# Minibinder variants against a lipoyl-binding domain-containing protein

The target was a lipoyl-binding domain-containing protein from the Terrabacteria group.

Target sequence: MFRVKVGYLYNEAGVWVAYDPAHGTARVGLTDFRQQASGDVAFVDLPAVGTQVAAGGDLVNIETIKVDLTVPAPFGGEVVAVNKGLDETPELINQAPYGDGWLVELKPEQWPAEGLLDAPAYLAVMQAQAEAEAAQ

Starting binder: SLHRRVLAQRLVPREMSNGGIPWSVILEVRFRANGKIDTELIFKVFQDEAEARRFEAEFLAEVAREQ

All structures and binding outcomes here were predicted by computation, and none was measured.

## The pairing strand and the helix-facing sheet

The first design made Lys44→Phe in the binder's third strand, where the lysine had rested against target Met1. The modelled interface deteriorated sharply, and no reliable binding pose emerged. That lone contact hardly explained so large an effect, though the site may prefer a flexible, polar side chain.

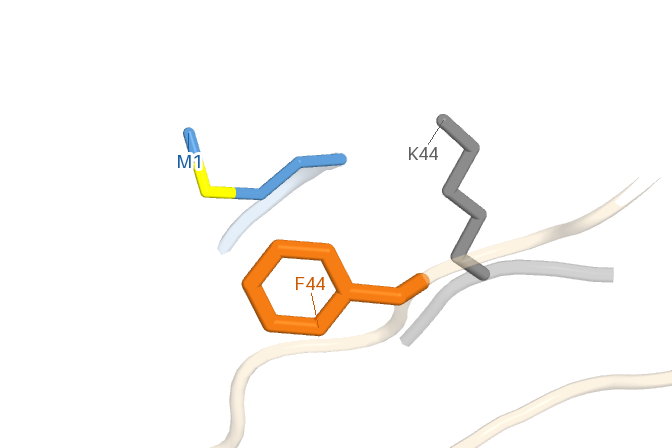
Lys44→Phe beside target Met1, with the old side chain in gray, the new one in orange and the target in blue. Throughout, dashed lines are the polar contacts of just the one model drawn; the text follows the consensus of the predictions, so the two can differ.

Arg14→Ile and Ile26→Met came together. The arginine had formed a salt bridge with target Glu131, and the isoleucine had touched target Leu123. This design scored far below the start and could not be placed with confidence. Losing the charge pair was a plausible cause, but the mutations were not tested apart.

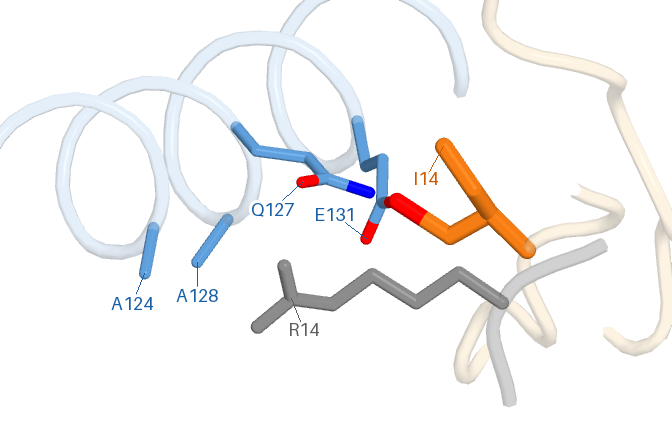
Arg14→Ile with target Ala124, Gln127, Ala128 and Glu131.

Leu41→Trp altered a residue that made backbone hydrogen bonds with target Val4 and nestled among target Val6, Ala119, Pro120 and Leu123. The predicted effect was strongly negative, leaving the start as the current lead. No dependable pose was found, probably because an indole was too bulky for this niche between strand and helix.

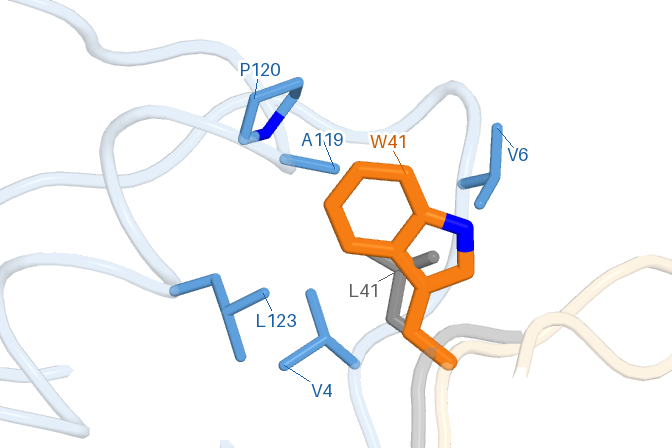
Leu41→Trp among target Val4, Val6, Ala119, Pro120 and Leu123.

Next came Asp38→Glu with Phe43→Leu. The aspartate had formed a salt bridge with target Lys5, while the phenylalanine had paired with the backbone of target Phe2 and contacted target Phe2, Met126, Gln127 and Ala130. The modelled interface improved, and this became the current lead. Binder Glu38 kept the salt bridge, and binder Leu43 kept the backbone pairing but packed only against target Met126 and Gln127. A longer reach to the lysine or an easier fit against the helix may have helped, though neither mutation could be credited alone.

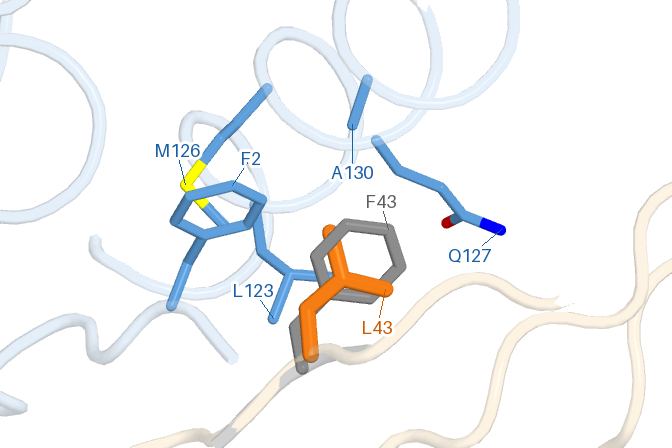
Phe43→Leu with target Phe2, Leu123, Met126, Gln127 and Ala130.

Ile26→Tyr replaced the second-strand residue lying against target Leu123. The design was expected to be a weaker binder than the current lead. The tyrosine retained that contact and added packing and a hydrogen bond with target Gln127, so the contacts did not explain the decline. Perhaps accommodating the ring cost more than it returned.

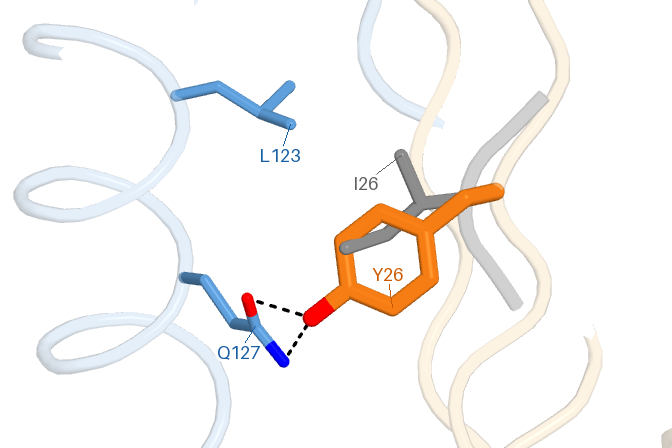
Ile26→Tyr beside target Leu123 and Gln127.

Leu41→Ile and Lys44→Tyr changed both the leucine in the niche and the lysine against target Met1. The modelled interaction got much weaker. The isoleucine held target Val4, Val6 and Leu123 but lost Ala119 and Pro120, while the tyrosine still met target Met1. Elsewhere, binder Phe55 left that methionine, binder Pro22 and Val45 left target Glu131, and binder Arg4 approached the like charge of target Arg3. These scattered changes suggested that the binder had shifted.

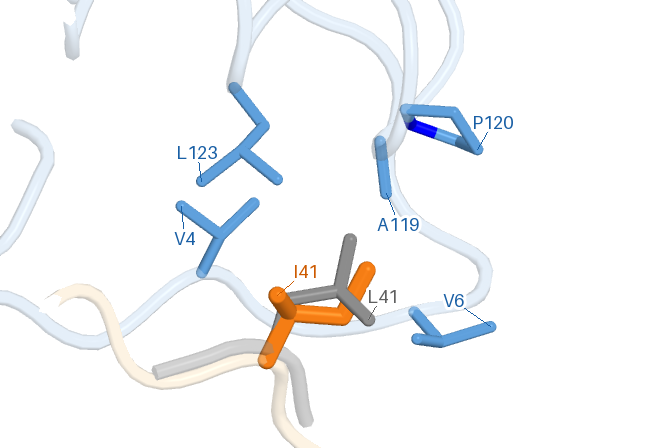
Leu41→Ile among target Val4, Val6, Ala119, Pro120 and Leu123.

Arg14→Leu was combined with Leu43→His. In the current lead, the arginine only grazed target Gln127 and Glu131, and binder Leu43 sat against target Met126 and Gln127. The pair scored far below that design, with no trustworthy pose. A polar imidazole may have suited the packing site poorly, although removing the arginine could also have mattered.

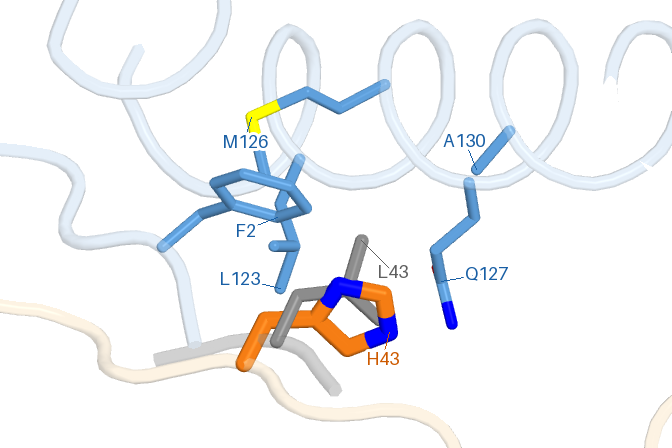
Leu43→His with target Phe2, Leu123, Met126, Gln127 and Ala130.

## The end of the target helix and the patch around target Val6

Gly20→Thr added a side chain at a second-strand position that had no steady contact with the target. The predicted effect was positive, and the mutation was carried forward. The threonine itself only brushed target Ala135, but binder Asn18 gained a hydrogen bond to that residue's backbone and binder Met16 reached target Ala132, while binder Ser24 lost a hydrogen bond to target Gln127. Threonine favors strands more than glycine does, so it may have steadied the adjoining loop.

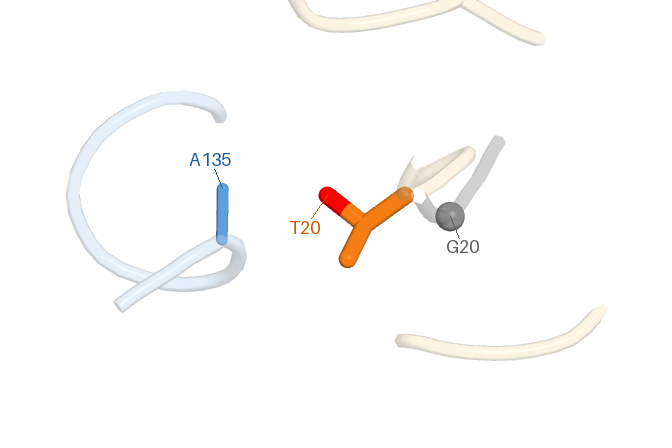
Gly20→Thr near target Ala135.

Leu41→Ile was then made alone, in the niche lined by target Val6, Ala119, Pro120 and Leu123. The modelled interaction was essentially unchanged, and the current lead kept its leucine. The isoleucine again gave up target Ala119 and Pro120, while binder Leu43 picked up target Leu123. This tolerance pointed to Lys44→Tyr as the likelier burden in the earlier pair, although the backgrounds differed.

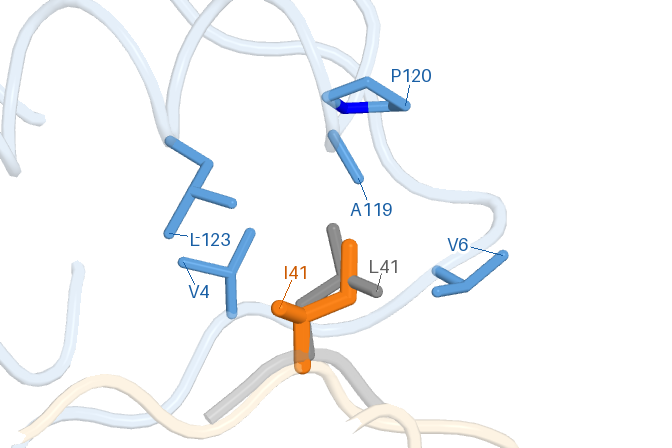
Leu41→Ile with target Val4, Val6, Ala119, Pro120 and Leu123.

Thr39→Phe changed a third-strand residue that both paired with the backbone of target Val6 and leaned on its side chain. The modelled interface deteriorated greatly. Both interactions survived, but binder Met16 lost its packing with target Ala132, as did binder Ser24 with target Gln127. Nothing at the mutated site accounted for the drop.

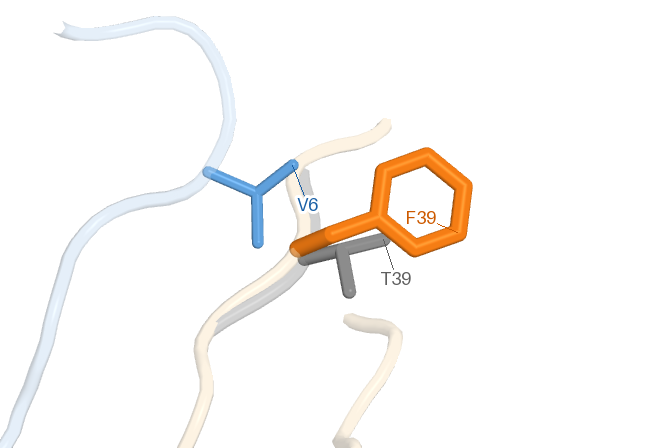
Thr39→Phe beside target Val6.

Asn18→Trp replaced the loop residue hydrogen-bonded to the backbone of target Ala135. A much weaker binder was predicted. The tryptophan found no lasting contact, binder Arg14 lost its salt bridge and packing with target Glu131, and binder Met16 came off target Ala132. The small amide had probably helped tether the loop to the end of the helix.

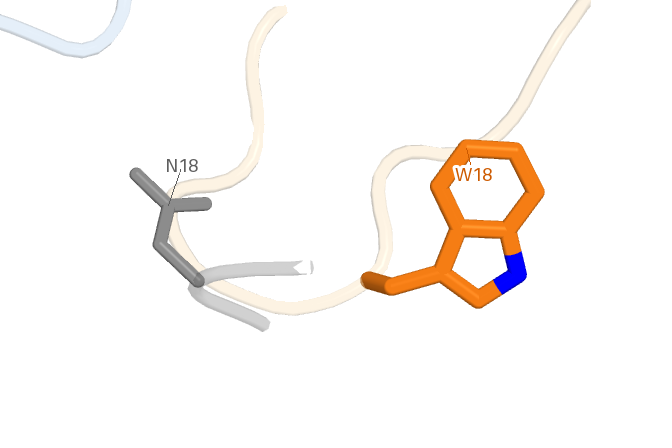
Asn18→Trp, with the old binder laid onto the new pose and no target residue close enough to draw.

Pro22→Leu changed a second-strand residue that lay against target Glu131. This design scored above the current lead and took its place. The leucine touched the same glutamate, and binder Met16, Ser24 and Val45 actually shed some packing. The gain may therefore have come from within the binder, since leucine restores the backbone NH that proline lacks and fits a regular strand more readily.

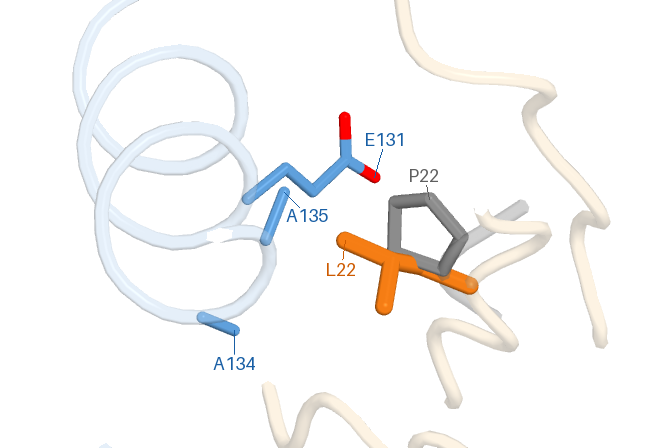
Pro22→Leu with target Glu131, Ala134 and Ala135.

## Along target Lys5 and Val6

Glu38→Gln removed the charge from the binder's salt bridge with target Lys5. The predicted effect was about neutral, and the glutamate stayed. The glutamine hydrogen-bonded to the same lysine, suggesting that a polar partner of this length was enough.

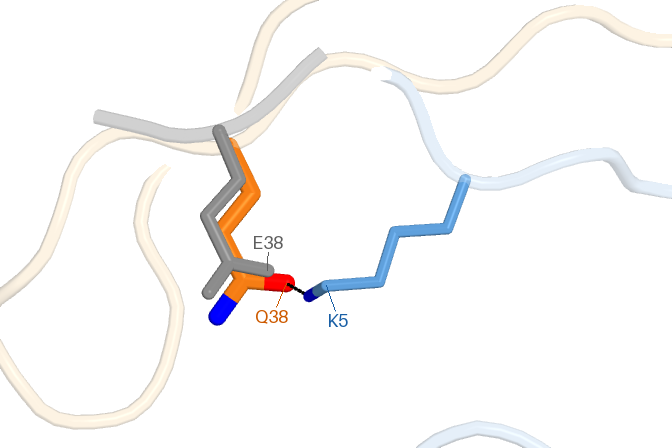
Glu38→Gln beside target Lys5.

Thr39→Phe returned, now in a binder carrying Leu22, with the threonine still paired and packed against target Val6. It scored about level with the current lead and was not retained. The phenylalanine preserved both interactions, while binder Ile26 lost touch with target Leu123. The earlier penalty thus seemed to depend on the surrounding design.

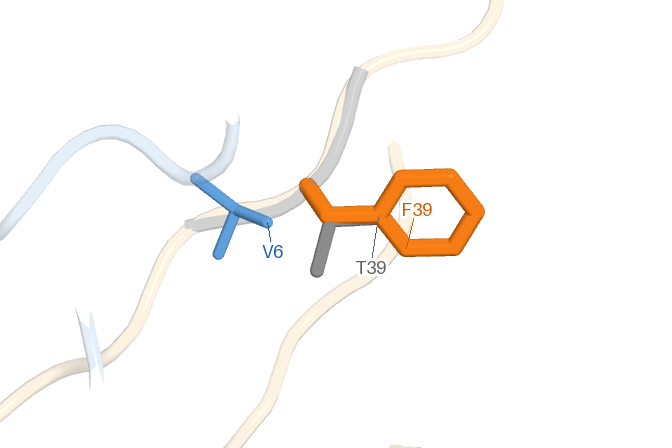
Thr39→Phe next to target Val6.

## The helix face around target Gln127 and Glu131

Thr20→Val was paired with Leu43→His. The threonine now had no persistent target contact, and the leucine lay against target Met126 and Gln127. The modelled interaction became far weaker. The valine made no steady contact either, while the histidine kept its backbone pairing with target Phe2 and its contact with Gln127 but traded Met126 for Leu123. Both histidine designs had fared badly, consistent with a preference for a nonpolar residue here, though neither isolated that mutation.

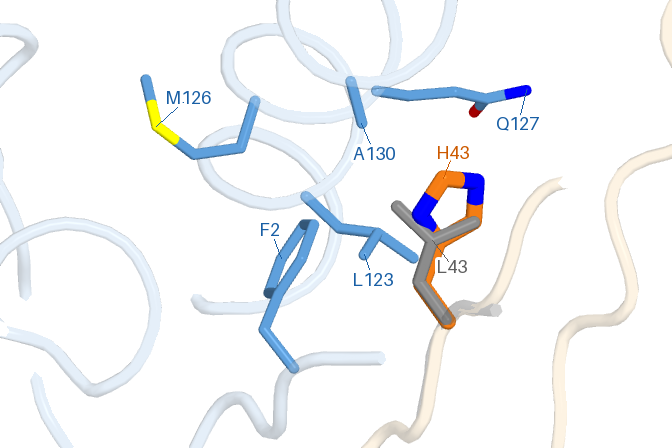
Leu43→His among target Phe2, Leu123, Met126, Gln127 and Ala130.

Arg14→Met and Leu22→Arg changed two residues that packed against target Glu131, the arginine also forming a salt bridge with it. The design scored below the current lead. The methionine lay against target Gln127 and Glu131, but the new arginine scarcely reached the glutamate. Binder Ser24 gained a hydrogen bond to target Gln127, while binder Met16, Val45 and Gln47 lost contacts with target Ala135, Glu131 and Ala134, respectively. The relocated charge apparently could not stand in for the original.

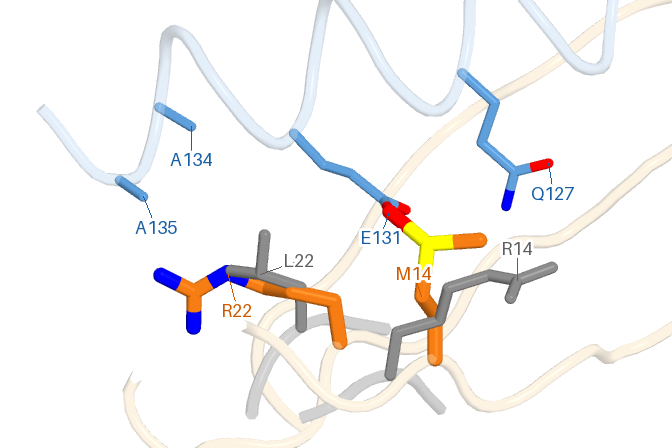
Arg14→Met and Leu22→Arg with target Gln127, Glu131, Ala134 and Ala135.

## The whole interface

The best design carried Gly20→Thr, Pro22→Leu, Asp38→Glu and Phe43→Leu. Its interface was confidently modelled, and it was expected to be a much stronger binder than the start.

Final binder: SLHRRVLAQRLVPREMSNGTILWSVILEVRFRANGKIETELILKVFQDEAEARRFEAEFLAEVAREQ

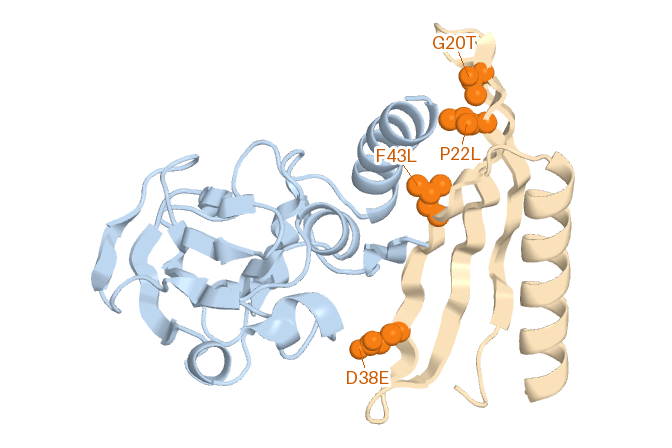
The final complex, with the target in pale blue, the binder in pale orange and the side chains that differ from the start as orange spheres.

The predictions favored a binder whose residues 39, 41 and 43 paired backbone to backbone with target Val6, Val4 and Phe2. Along that binder strand, they favored leucine or isoleucine at 41, leucine at 43 against target Met126 and Gln127, lysine at 44 beside target Met1, and glutamate or glutamine at 38 facing target Lys5. Binder Glu40 formed a salt bridge with target Arg3 but was never varied.

Against the helix, the favored binder placed Ile26 on target Leu123, Arg14 on target Glu131 and Asn18 at the backbone of target Ala135, with threonine and leucine replacing glycine and proline at 20 and 22. The predictions argued against large aromatics at binder positions 18, 26, 41 and 44, and phenylalanine at 39 was neutral at best. With less certainty, because those mutations came in pairs, they also disfavored histidine at 43 and the loss of binder Arg14.